Client: Which surface of the target, an interleukin family protein from ray-finned fish, does this minibinder cover?

Target sequence: MESSFIAYSMFICIVLSGLWDAAQGRRLHLGSCKVNIHTHELRHHFQYVRQGMISGDDHKGIRLLRKDVMSSLQATESCCFLSQLLHFYMDTVFISYTSSHSLHRRTTSVLANSFLSISKDLRVCHANAHCECGENTRLQLKSIQTAYEKLDQAAGTVKAIGELDSLLEWIESFQQQ

Starting binder: GKSVYEQLLELIESYKKQKKEIKEAGTKDAKKKIKEAKKDFKLEHHVKFHVLDDKKEKKEILKEYKEALQ

Computed backbone of the complex, before any changes:
């Protein structure tokens, strides 16, 4: 009885702690820059377009967001990389995306607004000089932009949105630390 | 929940208030802050606006949006 009660109580505490974390967002440590990112909510919204974007990507041999590149970034580079990548999605991808499907338009609007909110939080880190772009980071971002520009606009936006799994996975890897 | 039409009206009013507050504060970086606020406003308006389907609502929002940018 006591062992079962303790195990049951610990299990309930773990579940409640998980629910609390999902409700509050998770703190992301990008070097000395700290932001709260609601990756659970981002994944929830992304799921409404995910399958359509992945199946609609006719250029699967091309990868914009490479895991080996993103995992190799130092903590100080990660802040600048995230900030610039969010601007790439907002200023180039989401602004160019069109769809006759109302749910897809609504979903991408929510994702773009969420990215804008995160970008505004990162501006505080830039103002405090905690978010510097090194040459490696600039080269990797240029490579992404160049690969995107080789695609026509419709194909590029579909591919870039379909790769949001990679971005979210990378963000979540910092939240686990 | 609020409709996208209502969200756009609130967004426009929020931008006008933000711009007024920056001008009234009169800080050295006011022009930079207004430029950033305007860029954010245009982006958020753009992504919400293409969600609207009602032609009357679109026309009303575009009028308010253009006035806010002046």
């Amino acid at each position: 009885m006591e062992s079962s009660f303790i195990a049951y109580s610990m299990f309930i505490c773990i579940v409640l702690s998980g629910l609390w974390d999902a409700a509050q967002g998770r703190r992301l440590h990008l070097g000395s820059c700290k932001v709260n990112i609601h990756t659970h909510e981002l994944r929830h919204h992304f799921q409404y377009v995910r399958q359509g974007m992945i199946s609609g990507d006719d250029h699967k041999g091309i990868r914009l967001l490479r895991k080996d590149v993103m995992s190799s970034l130092q903590a100080t580079e990660s802040c600048c990389f995230l900030s610039q990548l969010l601007h790439f999605y907002m200023d180039t991808v989401f602004i160019s995306y069109t769809s006759s499907h109302s749910l897809h338009r609504r979903t991408t609007s929510v994702l773009a607004n969420s990215f804008l909110s995160i970008s505004k939080d990162l501006r505080v880190c830039h103002a405090n000089a905690h978010c510097e772009c090194g040459e490696n980071t600039r080269l990797q971002l240029k490579s992404i932009q160049t690969a995107y520009e080789k695609l026509d606009q419709a194909a590029g936006t579909v591919k870039a949105i379909g790769e949001l799994d990679s971005l979210l996975e990378w963000i979540e890897s910092f939240q686990q630390q | 929940g609020k409709s996208v039409y209502e969200q756009l009206l609130e967004l426009i009013e929020s931008y006008k208030k933000q711009k007024k507050e920056i001008k009234e504060a009169g800080t050295k970086d006011a022009k930079k802050k207004i430029k950033e606020a305007k860029k954010d406003f245009k982006l958020e308006h753009h992504v919400k606006f293409h969600v609207l389907d009602d032609k009357k609502e679109k026309k009303e929002i575009l009028k308010e949006y253009k006035e806010a940018l002046q």

Consultant: A mostly helical patch, where the target's Met90, Ile95, Ala112 and Leu116 offer nonpolar surface, flanked by charged Asp91, Arg105, Arg106 and Arg123. The binder lays its second helix across it. All structures and outcomes here are computed, not measured.

Client: With the starting binder as the reference, what about leucine in place of Val47 and histidine in place of Lys48?

Consultant: This mutant is predicted to bind far worse. Val47 rests against the target's Ser109 and Ala112, while Lys48 only grazes Ser109 and Asn113. The mutant has no reliable placement, and neither mutation can be singled out.

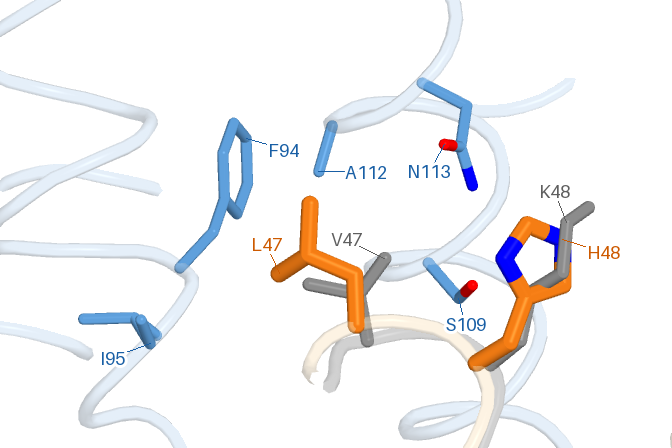
Leucine and histidine in place of Val47 and Lys48 near Ser109, Ala112 and Asn113, with old side chains gray, new ones orange and target residues blue. The close-ups each come from a single predicted structure, whose polar contacts are dashed; some don't hold up in repeat predictions, and the text doesn't count them.

Client: Glutamate in place of Leu43, with arginine in place of Lys48?

Consultant: Again, much worse predicted binding, with no dependable pose. Leu43 lies against the target's Met90, so a charge may be unwelcome on that greasy spot, though two residues change together.

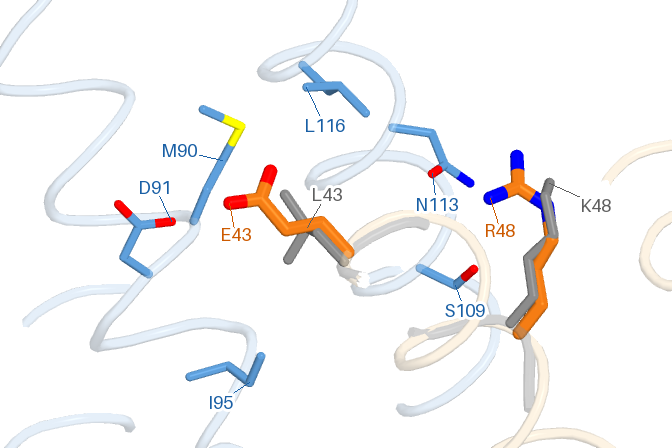
Glutamate and arginine in place of Leu43 and Lys48, overlaid on the reference pose near Met90 and Asn113.

Client: Aspartate in place of His50?

Consultant: It is predicted to bind far worse. His50 leans on the target's Arg105 and hydrogen-bonds to it through backbone. Aspartate might seem a natural partner for arginine, but no clear pose emerges; perhaps the ring's packing matters more.

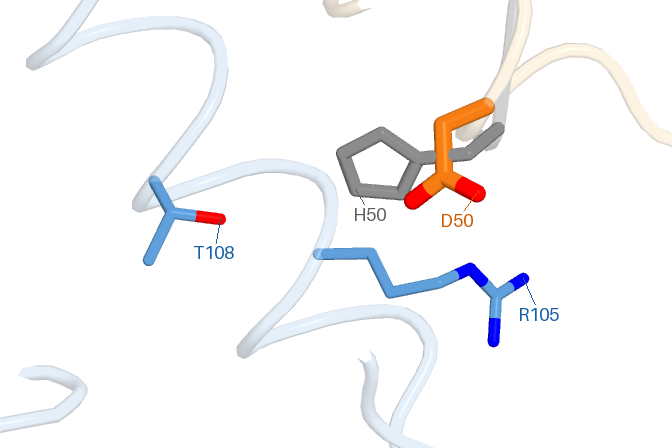
Aspartate in place of His50, beside Arg105 and Thr108.

Client: Glutamate in place of Asp40?

Consultant: The prediction is worse binding, with an uncertain placement. Asp40 touches the target's Leu116 and forms a salt bridge with Arg123. Glutamate keeps the charge, so its extra length may be the difficulty.

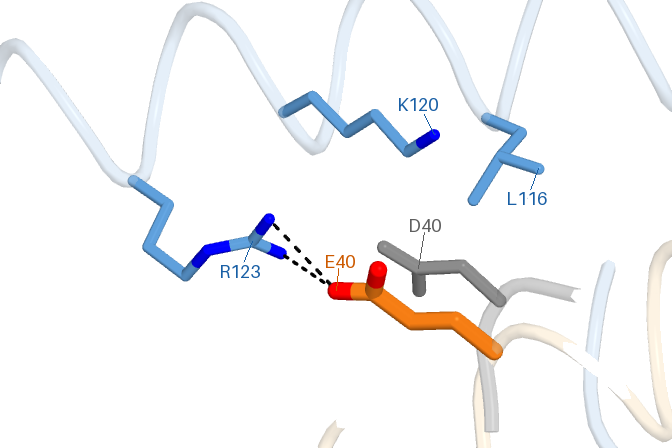
Glutamate in place of Asp40, near Leu116, Lys120 and Arg123.

Client: Tyrosine in place of Lys39, together with aspartate in place of His50?

Consultant: Far worse binding is predicted, without a settled pose. Tyrosine cannot make Lys39's salt bridge to the target's Asp91, but Asp50 alone already causes a large drop, so tyrosine's share is unknown.

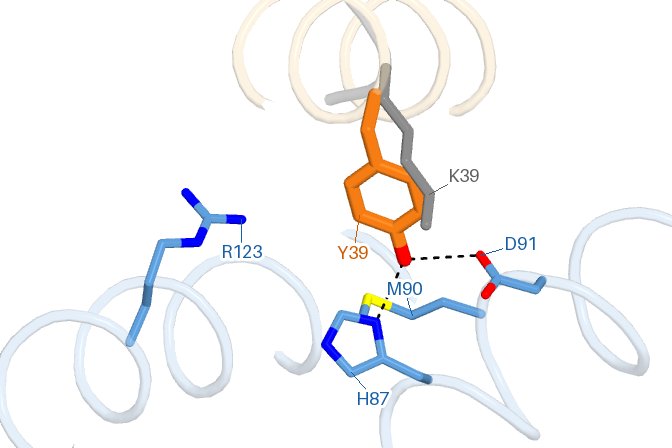
Tyrosine in place of Lys39, near His87, Asp91 and Arg123.

Client: Phenylalanine in place of His46?

Consultant: That mutant is expected to bind much worse and cannot be placed reliably. His46 sits against the target's Ile95 and hydrogen-bonds to its backbone. Phenylalanine cannot form that bond, and its larger ring may not fit.

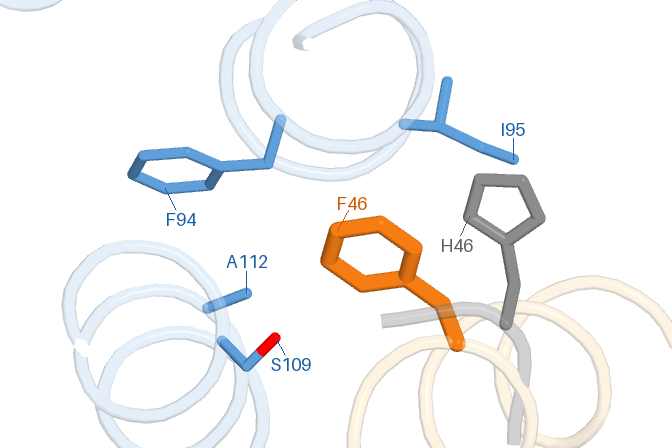
Phenylalanine in place of His46, near Phe94 and Ile95.

Client: Tyrosine in place of Asp40?

Consultant: Predicted binding is far worse, and the pose is unresolved. Tyrosine removes the charge that pairs with the target's Arg123 and adds bulk beside Leu116. With the glutamate result, this suggests a site suited to a short acid.

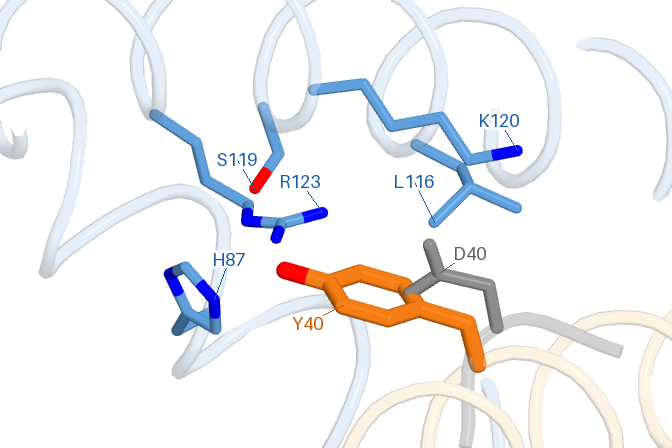
Tyrosine in place of Asp40, near Leu116, Lys120 and Arg123.

Client: Aspartate in place of Val51?

Consultant: It too is predicted to bind far worse, with no trustworthy pose. Val51 nestles against the target's Arg105 and Arg106. Arginine has a hydrocarbon stem beneath its charged tip, and valine probably suits that stem better.

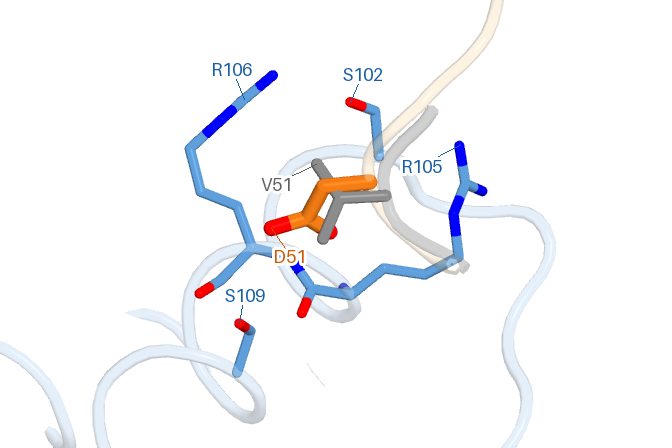
Aspartate in place of Val51, overlaid on the reference pose near Arg105 and Arg106.

Client: Asparagine in place of Asp40, plus methionine in place of Glu44?

Consultant: The pair is predicted to bind worse. Met44 keeps Glu44's contact with the target's Leu116 and adds Ala112 and Asn113. Asn40 still touches Leu116 but loses the Arg123 salt bridge, a loss that may outweigh the extra packing.

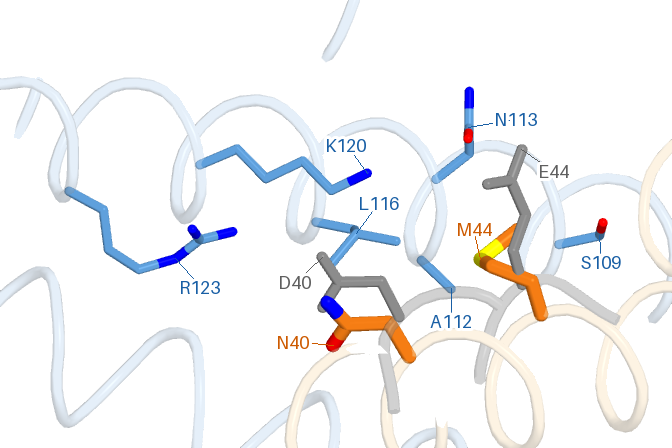
Asparagine and methionine in place of Asp40 and Glu44, near Ala112, Asn113, Leu116 and Arg123.

Client: Tyrosine in place of Lys48?

Consultant: Binding is predicted to be worse. Lys48 hardly reaches the target's Ser109 and Asn113, whereas Tyr48 meets Ile95 and hydrogen-bonds to its backbone. The binder sits differently, however, so these contacts are not simple additions to the old interface.

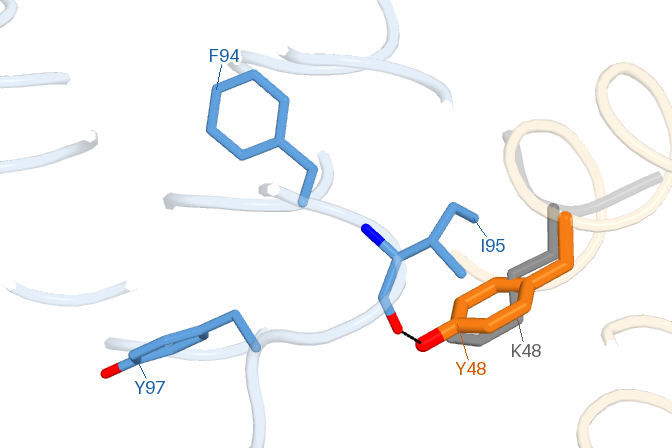
Tyrosine in place of Lys48 near Phe94, Ile95 and Tyr97, with the old binder overlaid on the new pose.

Client: Arginine in place of Leu43?

Consultant: This one is expected to bind worse. Arg43 keeps leucine's contact with the target's Met90 and pairs with Asp91, but the binder's Lys39 loses its own bridge there. Arg43 also approaches the target's positive Arg123, so the likely result is a traded bridge plus repulsion.

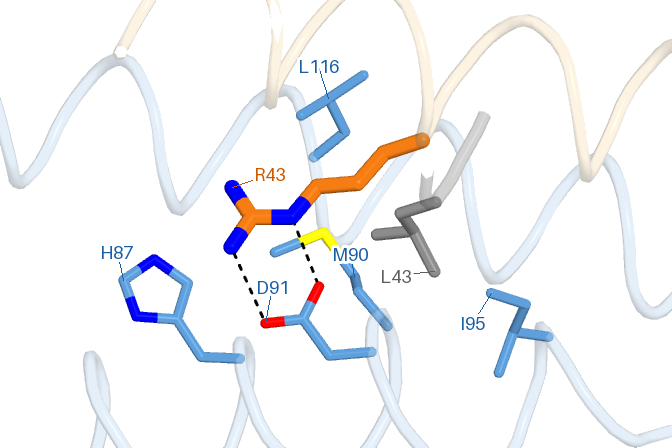
Arginine in place of Leu43, near Met90, Asp91 and Leu116.

Client: Arginine in place of Lys39, and valine in place of His46?

Consultant: This mutant is predicted to bind far better and becomes the reference. Val46 stays against the target's Ile95 without histidine's hydrogen bond. The binder's Val47 gains contact with Phe94, and His50 bonds to the backbone of the target's Tyr97, perhaps reflecting closer seating. Arg39 loses the Asp91 bridge and sits near the like-charged Arg123, so its contacts do not explain the gain.

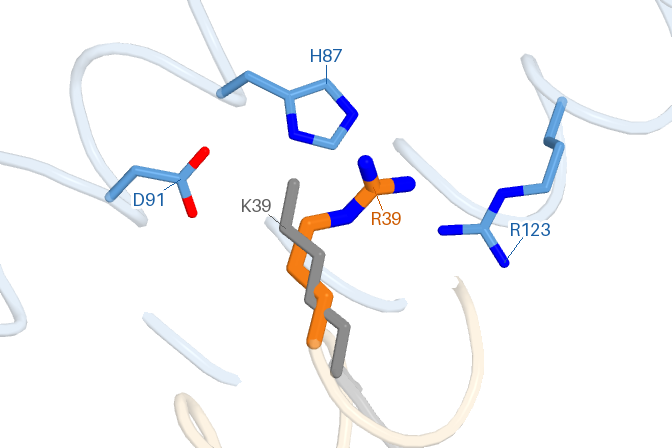
Arginine in place of Lys39, near His87, Asp91 and Arg123.

Client: What about lysine back in place of Arg39?

Consultant: It is predicted to bind far worse than the new reference, with no reliable pose. So Val46 does not deliver the gain alone. Arginine's broad, flat tip may matter, since lysine carries the same charge.

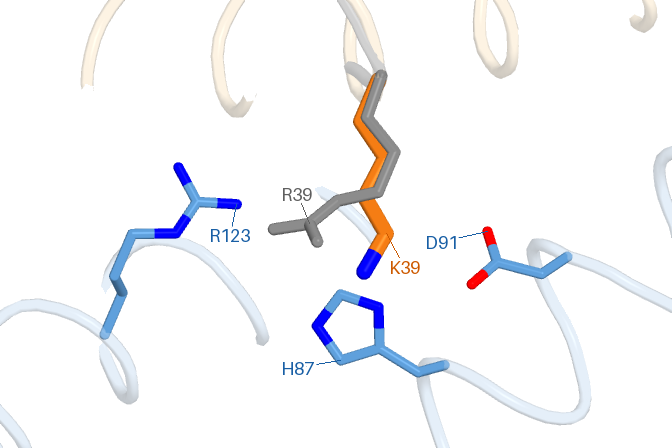
Lysine in place of Arg39, overlaid on the reference pose near His87, Asp91 and Arg123.

Client: Isoleucine in place of Leu43, with arginine in place of Lys48?

Consultant: Predicted binding is about the same, so the reference stands. Leu43 now touches the target's Met90 and Leu116; isoleucine keeps only Met90. Arg48 hydrogen-bonds to Asn113, where lysine merely brushes Ser109, and the binder's Arg39 gains a bridge to Asp91. Gains and losses may cancel.

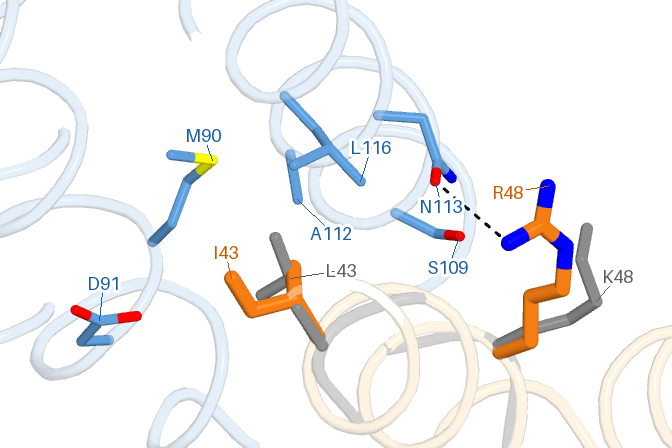
Isoleucine and arginine in place of Leu43 and Lys48, near Met90, Asn113 and Leu116.

Client: Glutamate in place of Arg39?

Consultant: Much worse binding is predicted, and the placement is uncertain. Reversing the charge might be expected to relieve repulsion from the target's Arg123, but it could also repel Asp91. As lysine fares badly too, charge is unlikely to be the whole explanation.

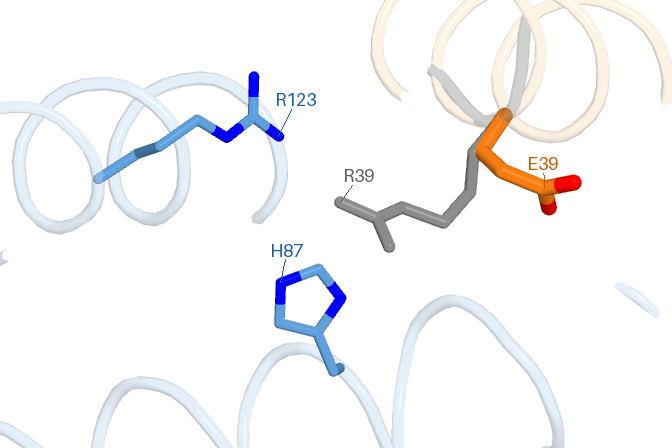
Glutamate in place of Arg39, overlaid on the reference pose near His87 and Arg123.

Client: Phenylalanine in place of Val47?

Consultant: It is predicted to bind better and becomes the reference. Valine touches the target's Phe94, Ser109 and Ala112. The ring spans Met90, Phe94, Ala112 and Asn113, plausibly filling the space more fully, and a backbone hydrogen bond forms with Ser109. Elsewhere, the binder's Arg39 bridges to Asp91, Glu36 meets Arg123 and His50 meets Ile95, while Asp40 and Glu44 leave Leu116 and Val51 leaves Arg105.

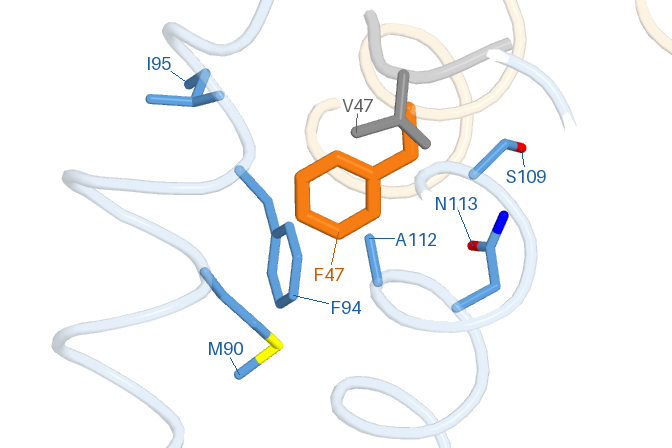
Phenylalanine in place of Val47, near Met90, Phe94, Ala112 and Asn113.

Client: Glycine in place of Thr27?

Consultant: Predicted binding is essentially unchanged, and the mutation is not kept. This binder loop position makes no lasting contact with the target as either residue.

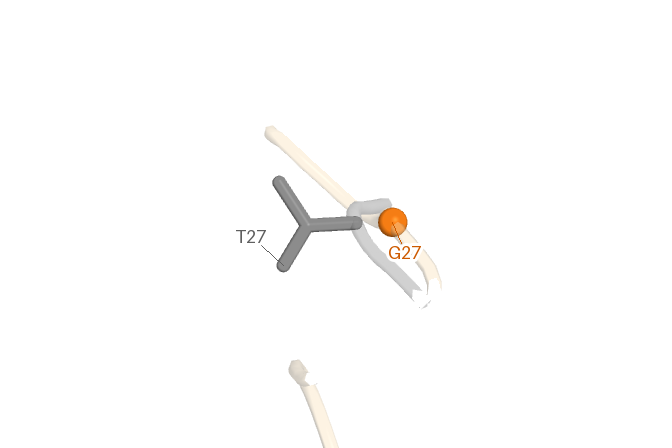
Glycine in place of Thr27, with no target residue close enough to show.

Client: Which design comes out best overall?

Consultant: The one with arginine in place of Lys39, valine in place of His46 and phenylalanine in place of Val47. It has a confidently modelled interface and is predicted to bind far better than the start.

Final binder: GKSVYEQLLELIESYKKQKKEIKEAGTKDAKKKIKEAKRDFKLEHVFKFHVLDDKKEKKEILKEYKEALQ

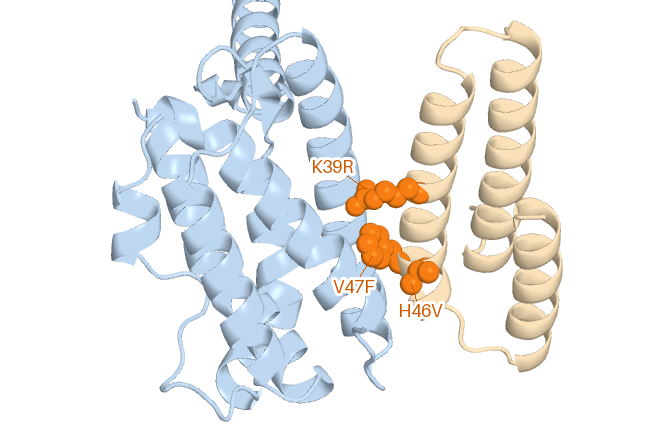
The final complex, with the target pale blue, the binder pale orange and the side chains that differ from the start as orange spheres.

Client: So what does this target want from a binder?

Consultant: The predictions favor a helix with a nonpolar center: Leu43 against the target's Met90 and Leu116, Val46 against Ile95, and aromatic Phe47 across Met90, Phe94 and Ala112. Val46 is supported only in company with Arg39.

At one end, they favor the binder's Arg39 facing Asp91 and a short acid, Asp40, paired with Arg123. At the other, they favor keeping His50 by the target's Ile95, Tyr97 and Arg105, and Val51 against Arg106. The binder's Asp53 also bridges to Arg105, though no mutant tests it.

They argue against lysine or glutamate at binder position 39, longer or bulkier residues at 40, charge at 43, phenylalanine at 46, tyrosine at 48, and aspartate at 50 or 51, even with target arginines close by.